# Shaping a minibinder against ribosomal protein eL30

The target is eL30, a protein of the large ribosomal subunit, from Candidatus Lokiarchaeota.

Target sequence: MSYKRGQQKLKKRKRTSAKLSFDENKEINVAVKTGKVLLGTKSVLKQLSMGDLKLLILANNAPKQVVDQIKLFNNCLETPVPIFTSKNSSWDLGAVCAKPFWVSTVGILSEGNSSILKVIK

Starting binder, 68 residues: SSKEEIIDALFDIILDAMDKILQLKSEVENNGDSTEEEKEKIEKLIEYAKKIFKELMKFIREFAKEDN

In silico complex, binder last:
Amino acid sequence: MSYKRGQQKLKKRKRTSAKLSFDENKEINVAVKTGKVLLGTKSVLKQLSMGDLKLLILANNAPKQVVDQIKLFNNCLETPVPIFTSKNSSWDLGAVCAKPFWVSTVGILSEGNSSILKVIK
Amino acid sequence: SSKEEIIDALFDIILDAMDKILQLKSEVENNGDSTEEEKEKIEKLIEYAKKIFKELMKFIREFAKEDN
């Protein structure tokens, strides 16, 4: 019973949302291609120490150690950088970034032509 | 350059120290024999370390932006 009700609401919103919907994967890919993006936990942590990051993106299966490192470094900043947890696993996030390796952490220095920063509230 | 080498060395020291502290916290939290006193000491140590890391990271940021 509840499954059918949820699906019917999704169809109605899907038609309206298709004209206004935000595509996380597209925007990440555009940011990688047209902006300035860091891939990998160590490079992102180093850049956190140096500043100028606008957004941190974590894979939905990022290891607890990686999440803890990012949060600890971020909490040592005067102005913490917003953290967005992607719907993608590290395998999928790597593919979205057009890379042949797994990506658990992405740092956005410049969004380029993307609208990825809209994930910040 | 020597400036970039100094930044990288300092960052590596901070990262290694943070990793060791996080690993110690995990070991204390996951050890069924850990006392509440030991857990409290680790949390206090972490809070002190955060203050030090904040200052070191601030130094890195300012040093990286310095014009020589």

The site is mostly helical. The target's L45, M50, L72, F73 and C76 offer nonpolar surface, alongside polar residues such as K42, K46, D68 and Q69. Two binder helices lie against it. Nothing here comes from an assay: all structures and effects on binding are model predictions.

Each variant is compared with the parent sequence, the best design so far, and its swaps are discarded unless it becomes the new parent. Swaps are always in the binder, and the residues they touch are the target's.

## The lysine rim and the central patch

The first variant changes D to Q at position 8, D to E at 12, F to W at 53 and A to M at 64. D8 and D12 form salt bridges with the target's K46 and K42, while F53 grazes C76 and A64 grazes M50. It is predicted to bind far more weakly, with no reliable placement on the target. Neutral glutamine cannot form a salt bridge, which may contribute.

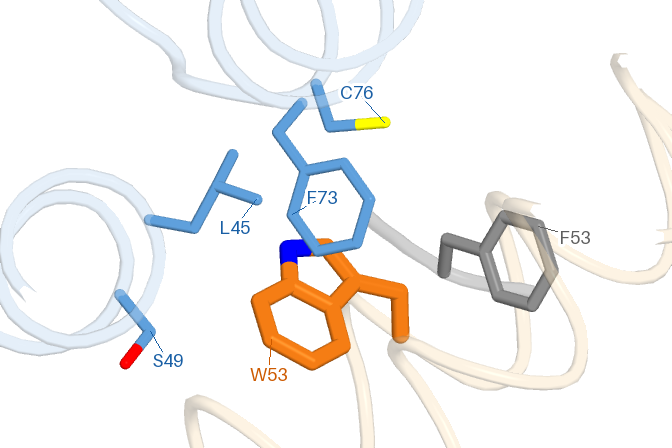
The swap F to W at position 53 near target L45, S49, F73 and C76, with the old side chain gray, the new one orange and target residues blue. Throughout, dashed lines are the polar contacts of just the one model drawn; the text counts only contacts that most of the models share.

Next come D to N at position 19, M to L at 57, I to L at 60 and R to K at 61. D19 hydrogen-bonds to the target's Q69, M57 lies against S49, F73, C76 and L77, I60 meets S49, and R61 meets M50. The modelled interface improves, and this becomes the parent sequence. N19 keeps the hydrogen bond and also rests against Q69, while L57 narrows its contacts to F73 and C76. The binder's L60 and A64 now cover target M50 as K61 eases away, although I14 and L15 leave F73. A better nonpolar fit along helix 2 is plausible, but the swaps share the credit.

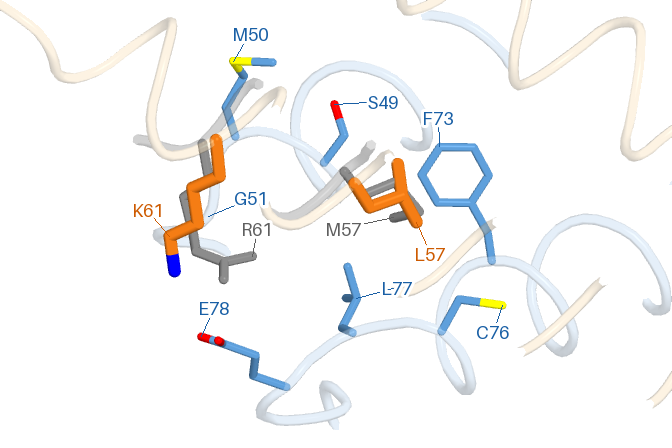
M to L at position 57 and R to K at 61, with target S49, M50, F73 and C76.

Another variant makes F to L at position 11, L to M at 57, K to E at 58 and L to Y at 60. In the parent, F11 spans the target's K42, L45, K46 and F73, L57 covers F73 and C76, K58 pairs with E78, and L60 meets M50. This is expected to reduce affinity sharply. L11 reaches only S49, M57 shifts to S49 and L77, and E58 loses its partner, though Y60 stays on M50. Binder D12 switches from K42 to K46, and N19 releases Q69. Uncovering F73 and placing an acid near E78 are both likely costs.

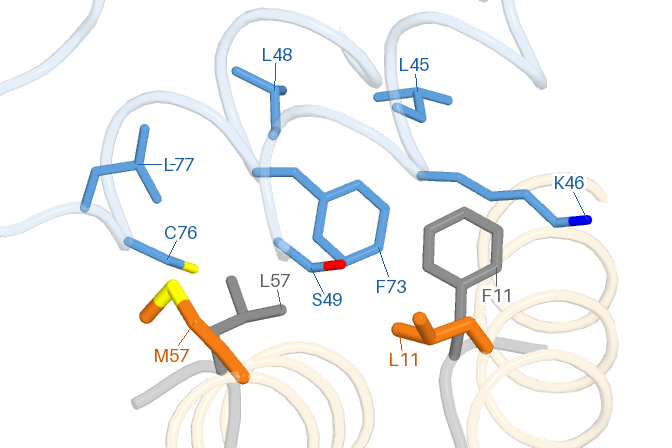
F to L at position 11 and L to M at 57, with target L45, K46, S49, F73 and L77.

The swaps K to Y at position 50, L to I at 57 and A to W at 64 replace residues touching target L72 and C76, F73 and C76, and M50, respectively. Predicted binding is much weaker. I57 and W64 keep the same partners and binder K65 gains a salt bridge to D52, but Y50 and F53 both lose C76. Poorer coverage of that cysteine may matter, though these modest changes hardly explain so large a drop.

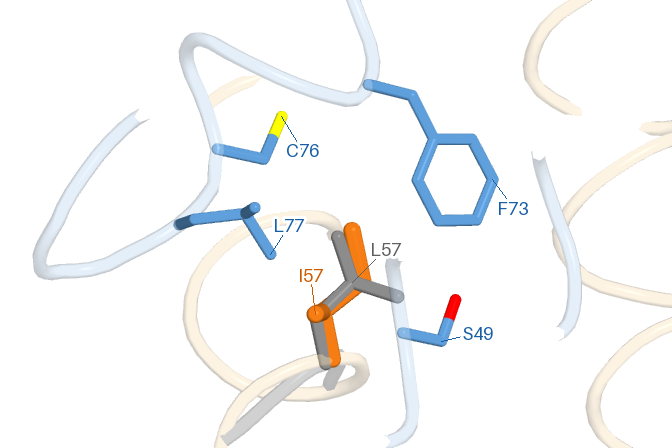
L to I at position 57, with target S49, F73, C76 and L77.

## Around the target's F73

Consider F to T at position 11, L to A at 22, K to R at 58 and L to V at 60. F11 occupies the patch beside target F73, L22 lies across D68, Q69 and L72, K58 pairs with E78, and L60 covers M50. The modelled interface deteriorates badly, leaving the binder's position uncertain. Shrinking three hydrophobic side chains probably removes too much buried surface.

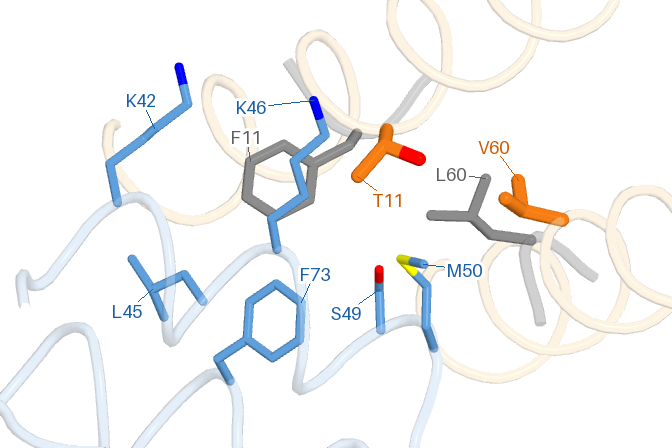
F to T at position 11 and L to V at 60, with target K42, L45, K46, M50 and F73.

A further variant carries N to H at position 19, F to Y at 53, L to W at 57 and K to T at 61. N19 bonds to target Q69, F53 meets C76, L57 covers F73 and C76, and K61 brushes S49 and M50. The set is predicted to impair binding severely, and no dependable arrangement emerges. Tryptophan may be too bulky for the space leucine fills.

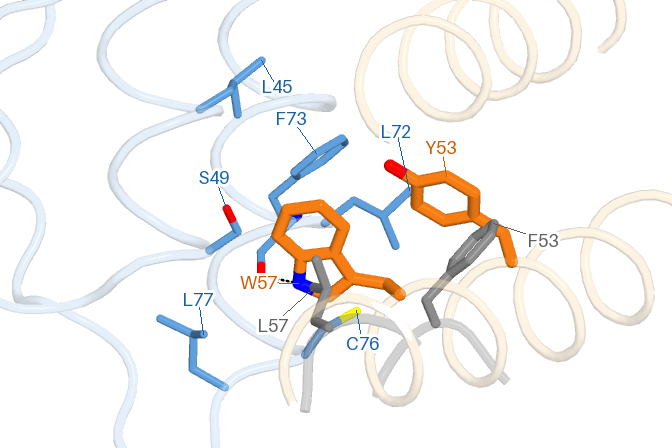
L to W at position 57 and F to Y at 53, with target L72, F73, C76 and L77.

Now take F to W at position 11, L to I at 22, F to Y at 53 and L to S at 57. F11 and L57 share the target's F73, L22 reaches D68, Q69 and L72, and F53 touches C76. Expected affinity falls steeply, and the model cannot settle on a complex. Small, polar serine is probably a poor cover for F73 and C76, and keeping an aromatic ring at 11 does not rescue the combination.

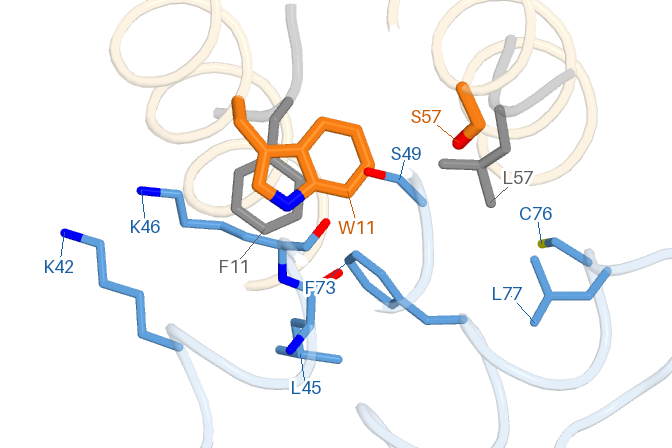
F to W at position 11 and L to S at 57, with target L45, K46, F73 and C76.

## Helix 1 and its neighbours across the interface

The swaps I to A at position 13, K to R at 25 and L to E at 56 all involve residues without lasting target contact. This variant is predicted to bind more tightly and becomes the parent sequence. R25 just reaches the target's D68, while A13 and E56 stay clear. Arginine's long, positive side chain suits an acidic neighbour, but so faint a contact leaves the gain largely unexplained.

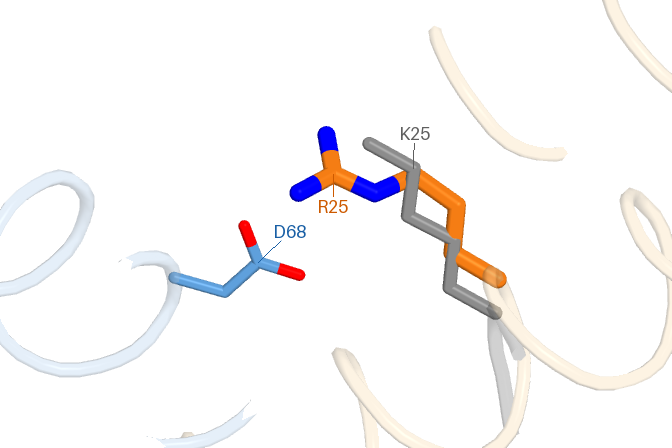
K to R at position 25, with target D68.

The following variant has D to N at position 8, L to A at 15, K to E at 50 and L to M at 57. D8 pairs with target K46, L15 rests on L45, K50 lies along L72 and C76, and L57 covers F73 and C76. A large loss of affinity is predicted. N8 keeps only a hydrogen bond to K46, A15 merely skims Q69 and F73, and M57 trades C76 for S49. E50 retains the old partners. Losing a charge pair together with nonpolar contact could account for the decline.

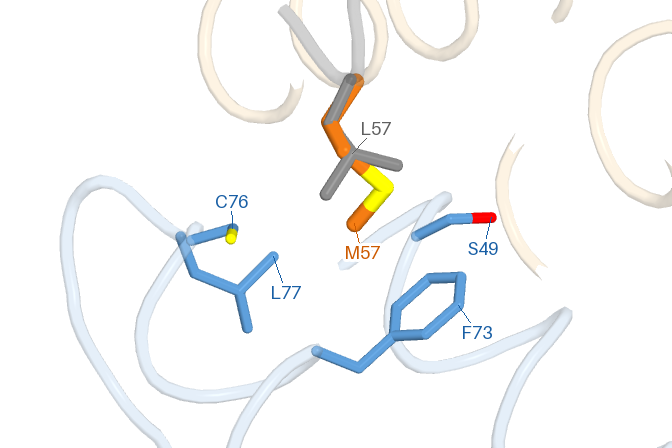
L to M at position 57, with target S49, F73, C76 and L77.

Then come N to V at position 19, L to W at 22, R to E at 25 and L to W at 57. N19, L22 and R25 face the target's stretch from D68 to L72, and L57 sits on F73 and C76. The modelled interface is far poorer, with no trustworthy docking. Valine's side chain cannot hydrogen-bond to Q69, glutamate may repel D68, and the tryptophans may crowd the surface.

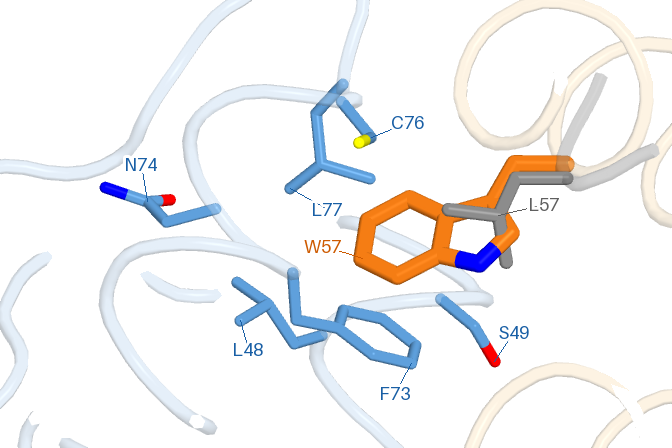
L to W at position 57, laid onto the parent's pose, with target S49, F73, C76 and L77.

Another set makes D to S at position 12, L to I at 22, L to Y at 57 and L to H at 60. D12 pairs with target K42, and the leucines meet the region around L72, F73 and M50, respectively. It is expected to reduce affinity greatly, and its placement is unresolved. Serine gives up the charge, while tyrosine and histidine bring polar groups to surfaces that probably favor plain hydrocarbon.

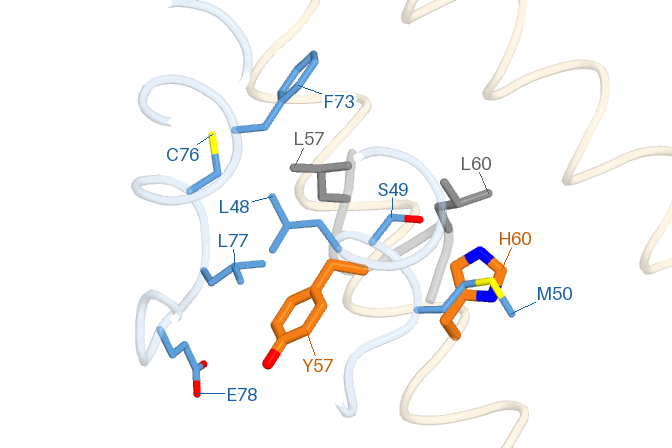
L to Y at position 57 and L to H at 60, with target S49, M50, F73 and C76.

With D to Y at position 8, F to I at 11, L to M at 22 and R to K at 25, every swap falls in helix 1. The old residues touch target K46, the patch from K42 to F73, the region around L72, and D68, respectively. The variant is predicted to bind much more weakly and finds no convincing orientation. Removing both the acid and the flat ring beside K46 may loosen this end of the helix.

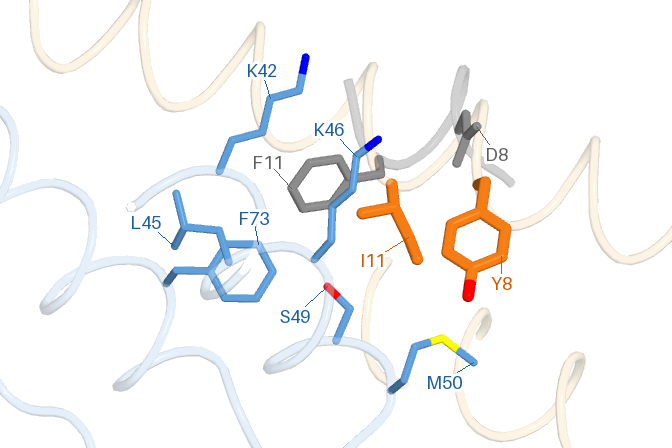
F to I at position 11 and D to Y at 8, with target K42, L45, K46 and F73.

The same helix takes D to E at position 8, F to S at 11, M to F at 18 and L to I at 22. D8 and F11 both touch target K46, M18 spans L72, F73 and C76, and L22 also meets L72. Modelled binding deteriorates sharply, without a credible complex. The charge at 8 survives, so suspicion falls more on the lost ring at 11 or the altered shapes at 18 and 22.

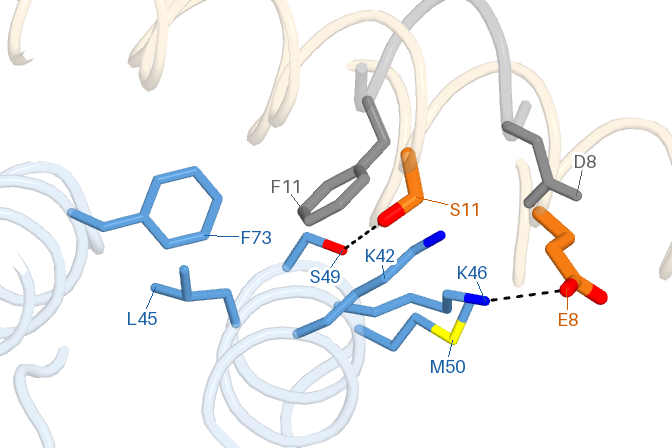
F to S at position 11 and D to E at 8, with target K42, L45, K46 and F73.

## The flanks of the site

The next swaps are I to L at position 21, V to I at 28, F to W at 53 and K to R at 65. Of the old residues, only F53 steadily touches the target, at C76. They are expected to enhance affinity and form the new parent sequence. W53 covers L72 as well as C76, and R65 makes a salt bridge with D52 and a hydrogen bond to the backbone of M50. L21 and I28 remain out of contact. The broader ring and the arginine probably help. W53 also appears in the first variant, so that predicted loss may reflect its companion swaps or the different parent.

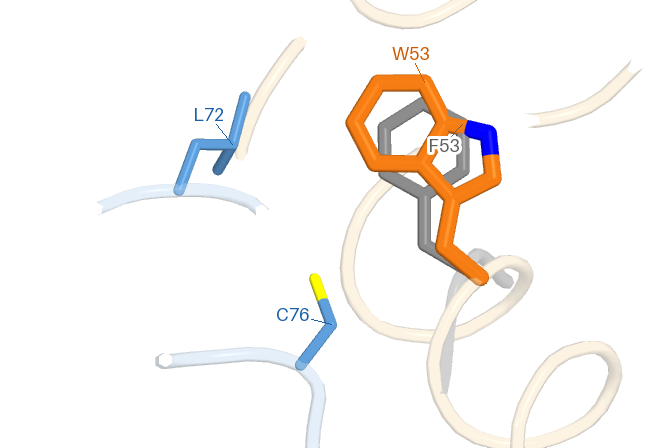
F to W at position 53, with target L72 and C76.

From this parent come D to S at position 12, E to W at 29, K to L at 58 and A to W at 64. D12 pairs with target K42, E29 brushes target K64, K58 lies against E78, and A64 meets M50. These are predicted to impair binding. S12 hardly reaches K42, W29 and L58 make no lasting contact, and binder R25 loses the salt bridge it now makes with D68 in the parent. W64 stays on M50. Weaker charge pairing around the rim is a likely cause.

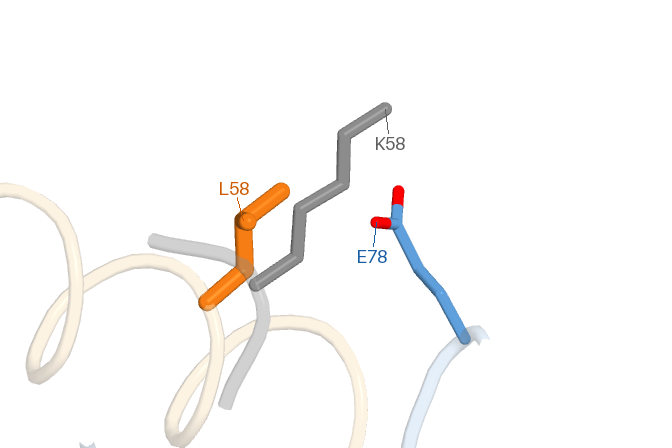
K to L at position 58, with target E78.

The swaps E to Q at position 4, N to S at 31 and Y to A at 48 alter residues that make no steady contact with the target. Predicted binding is essentially unchanged, and the parent stays. The replacements also remain off the interface, which probably explains the tolerance.

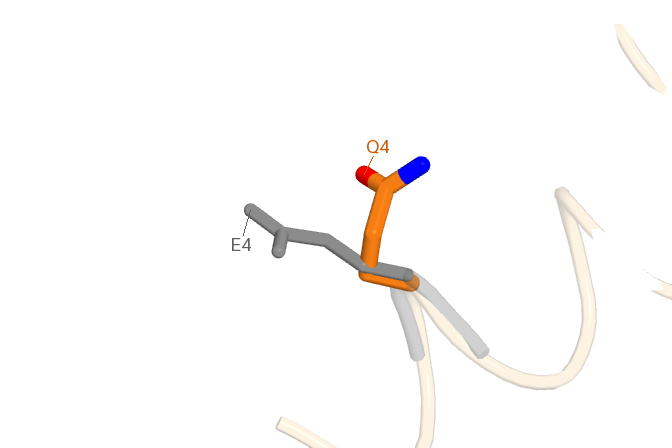
E to Q at position 4, with no target residue close enough to draw.

A variant with N to G at position 19, L to F at 22, L to V at 57 and A to S at 64 replaces residues touching target Q69, the region around L72, F73 and C76, and M50, respectively. The modelled interface deteriorates drastically, and no placement is reliable. Glycine removes the side-chain hydrogen bond and tends to destabilize helices, while valine may be too short to cover F73 and C76.

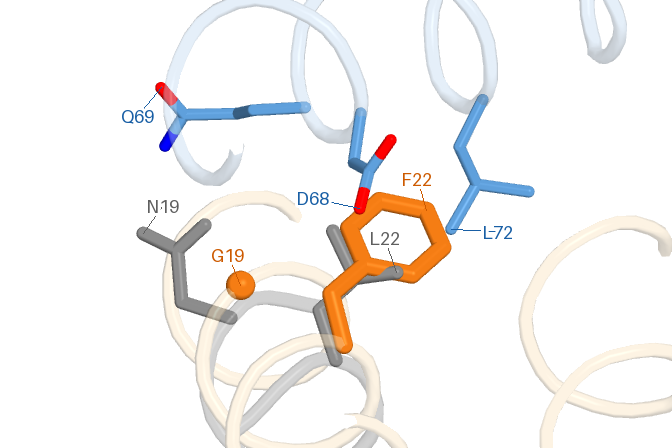
L to F at position 22 and N to G at 19, laid onto the parent's pose, with target D68, Q69 and L72.

## What this surface asks of a binder

The best design is the parent that introduces W53 and R65, retaining both earlier sets of accepted swaps. It is predicted to bind far more tightly than the start, with a confidently modelled interface.

Final sequence: SSKEEIIDALFDAILDAMNKLLQLRSEIENNGDSTEEEKEKIEKLIEYAKKIWKEELKFLKEFAREDN

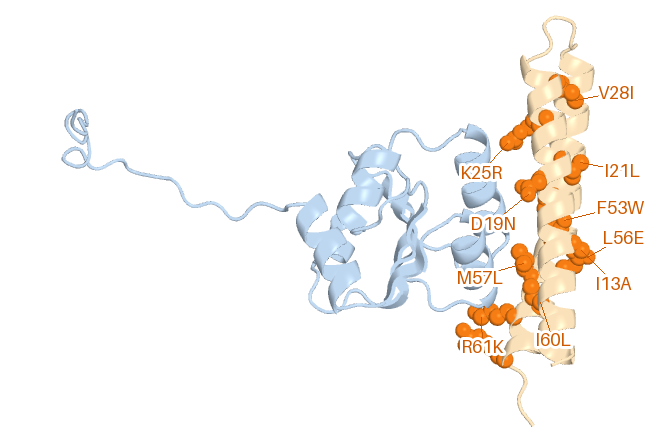
The whole final complex, with the target pale blue, the binder pale orange and side chains that differ from the start as orange spheres.

The predictions favor a closely fitted hydrophobic centre. The binder's F11 covers target L45 and F73, while M18, L22, W53 and L57 surround L72, F73 and C76. L60 and a small A64 sit on target M50.

Around that centre, they favor complementary polar groups: acids at binder positions 8 and 12 for the target's K46 and K42, asparagine at 19 for Q69, arginines at 25 and 65 for D68 and D52, and lysine at 58 beside E78.

The predictions argue against removing those charges or putting bulk at 64. Every variant replacing F11, L22 or L57, even conservatively, also fares much worse in the model. Because the swaps come in groups, these are patterns and not isolated effects, but they suggest preserving the central side chains and seeking extra contacts at the edges.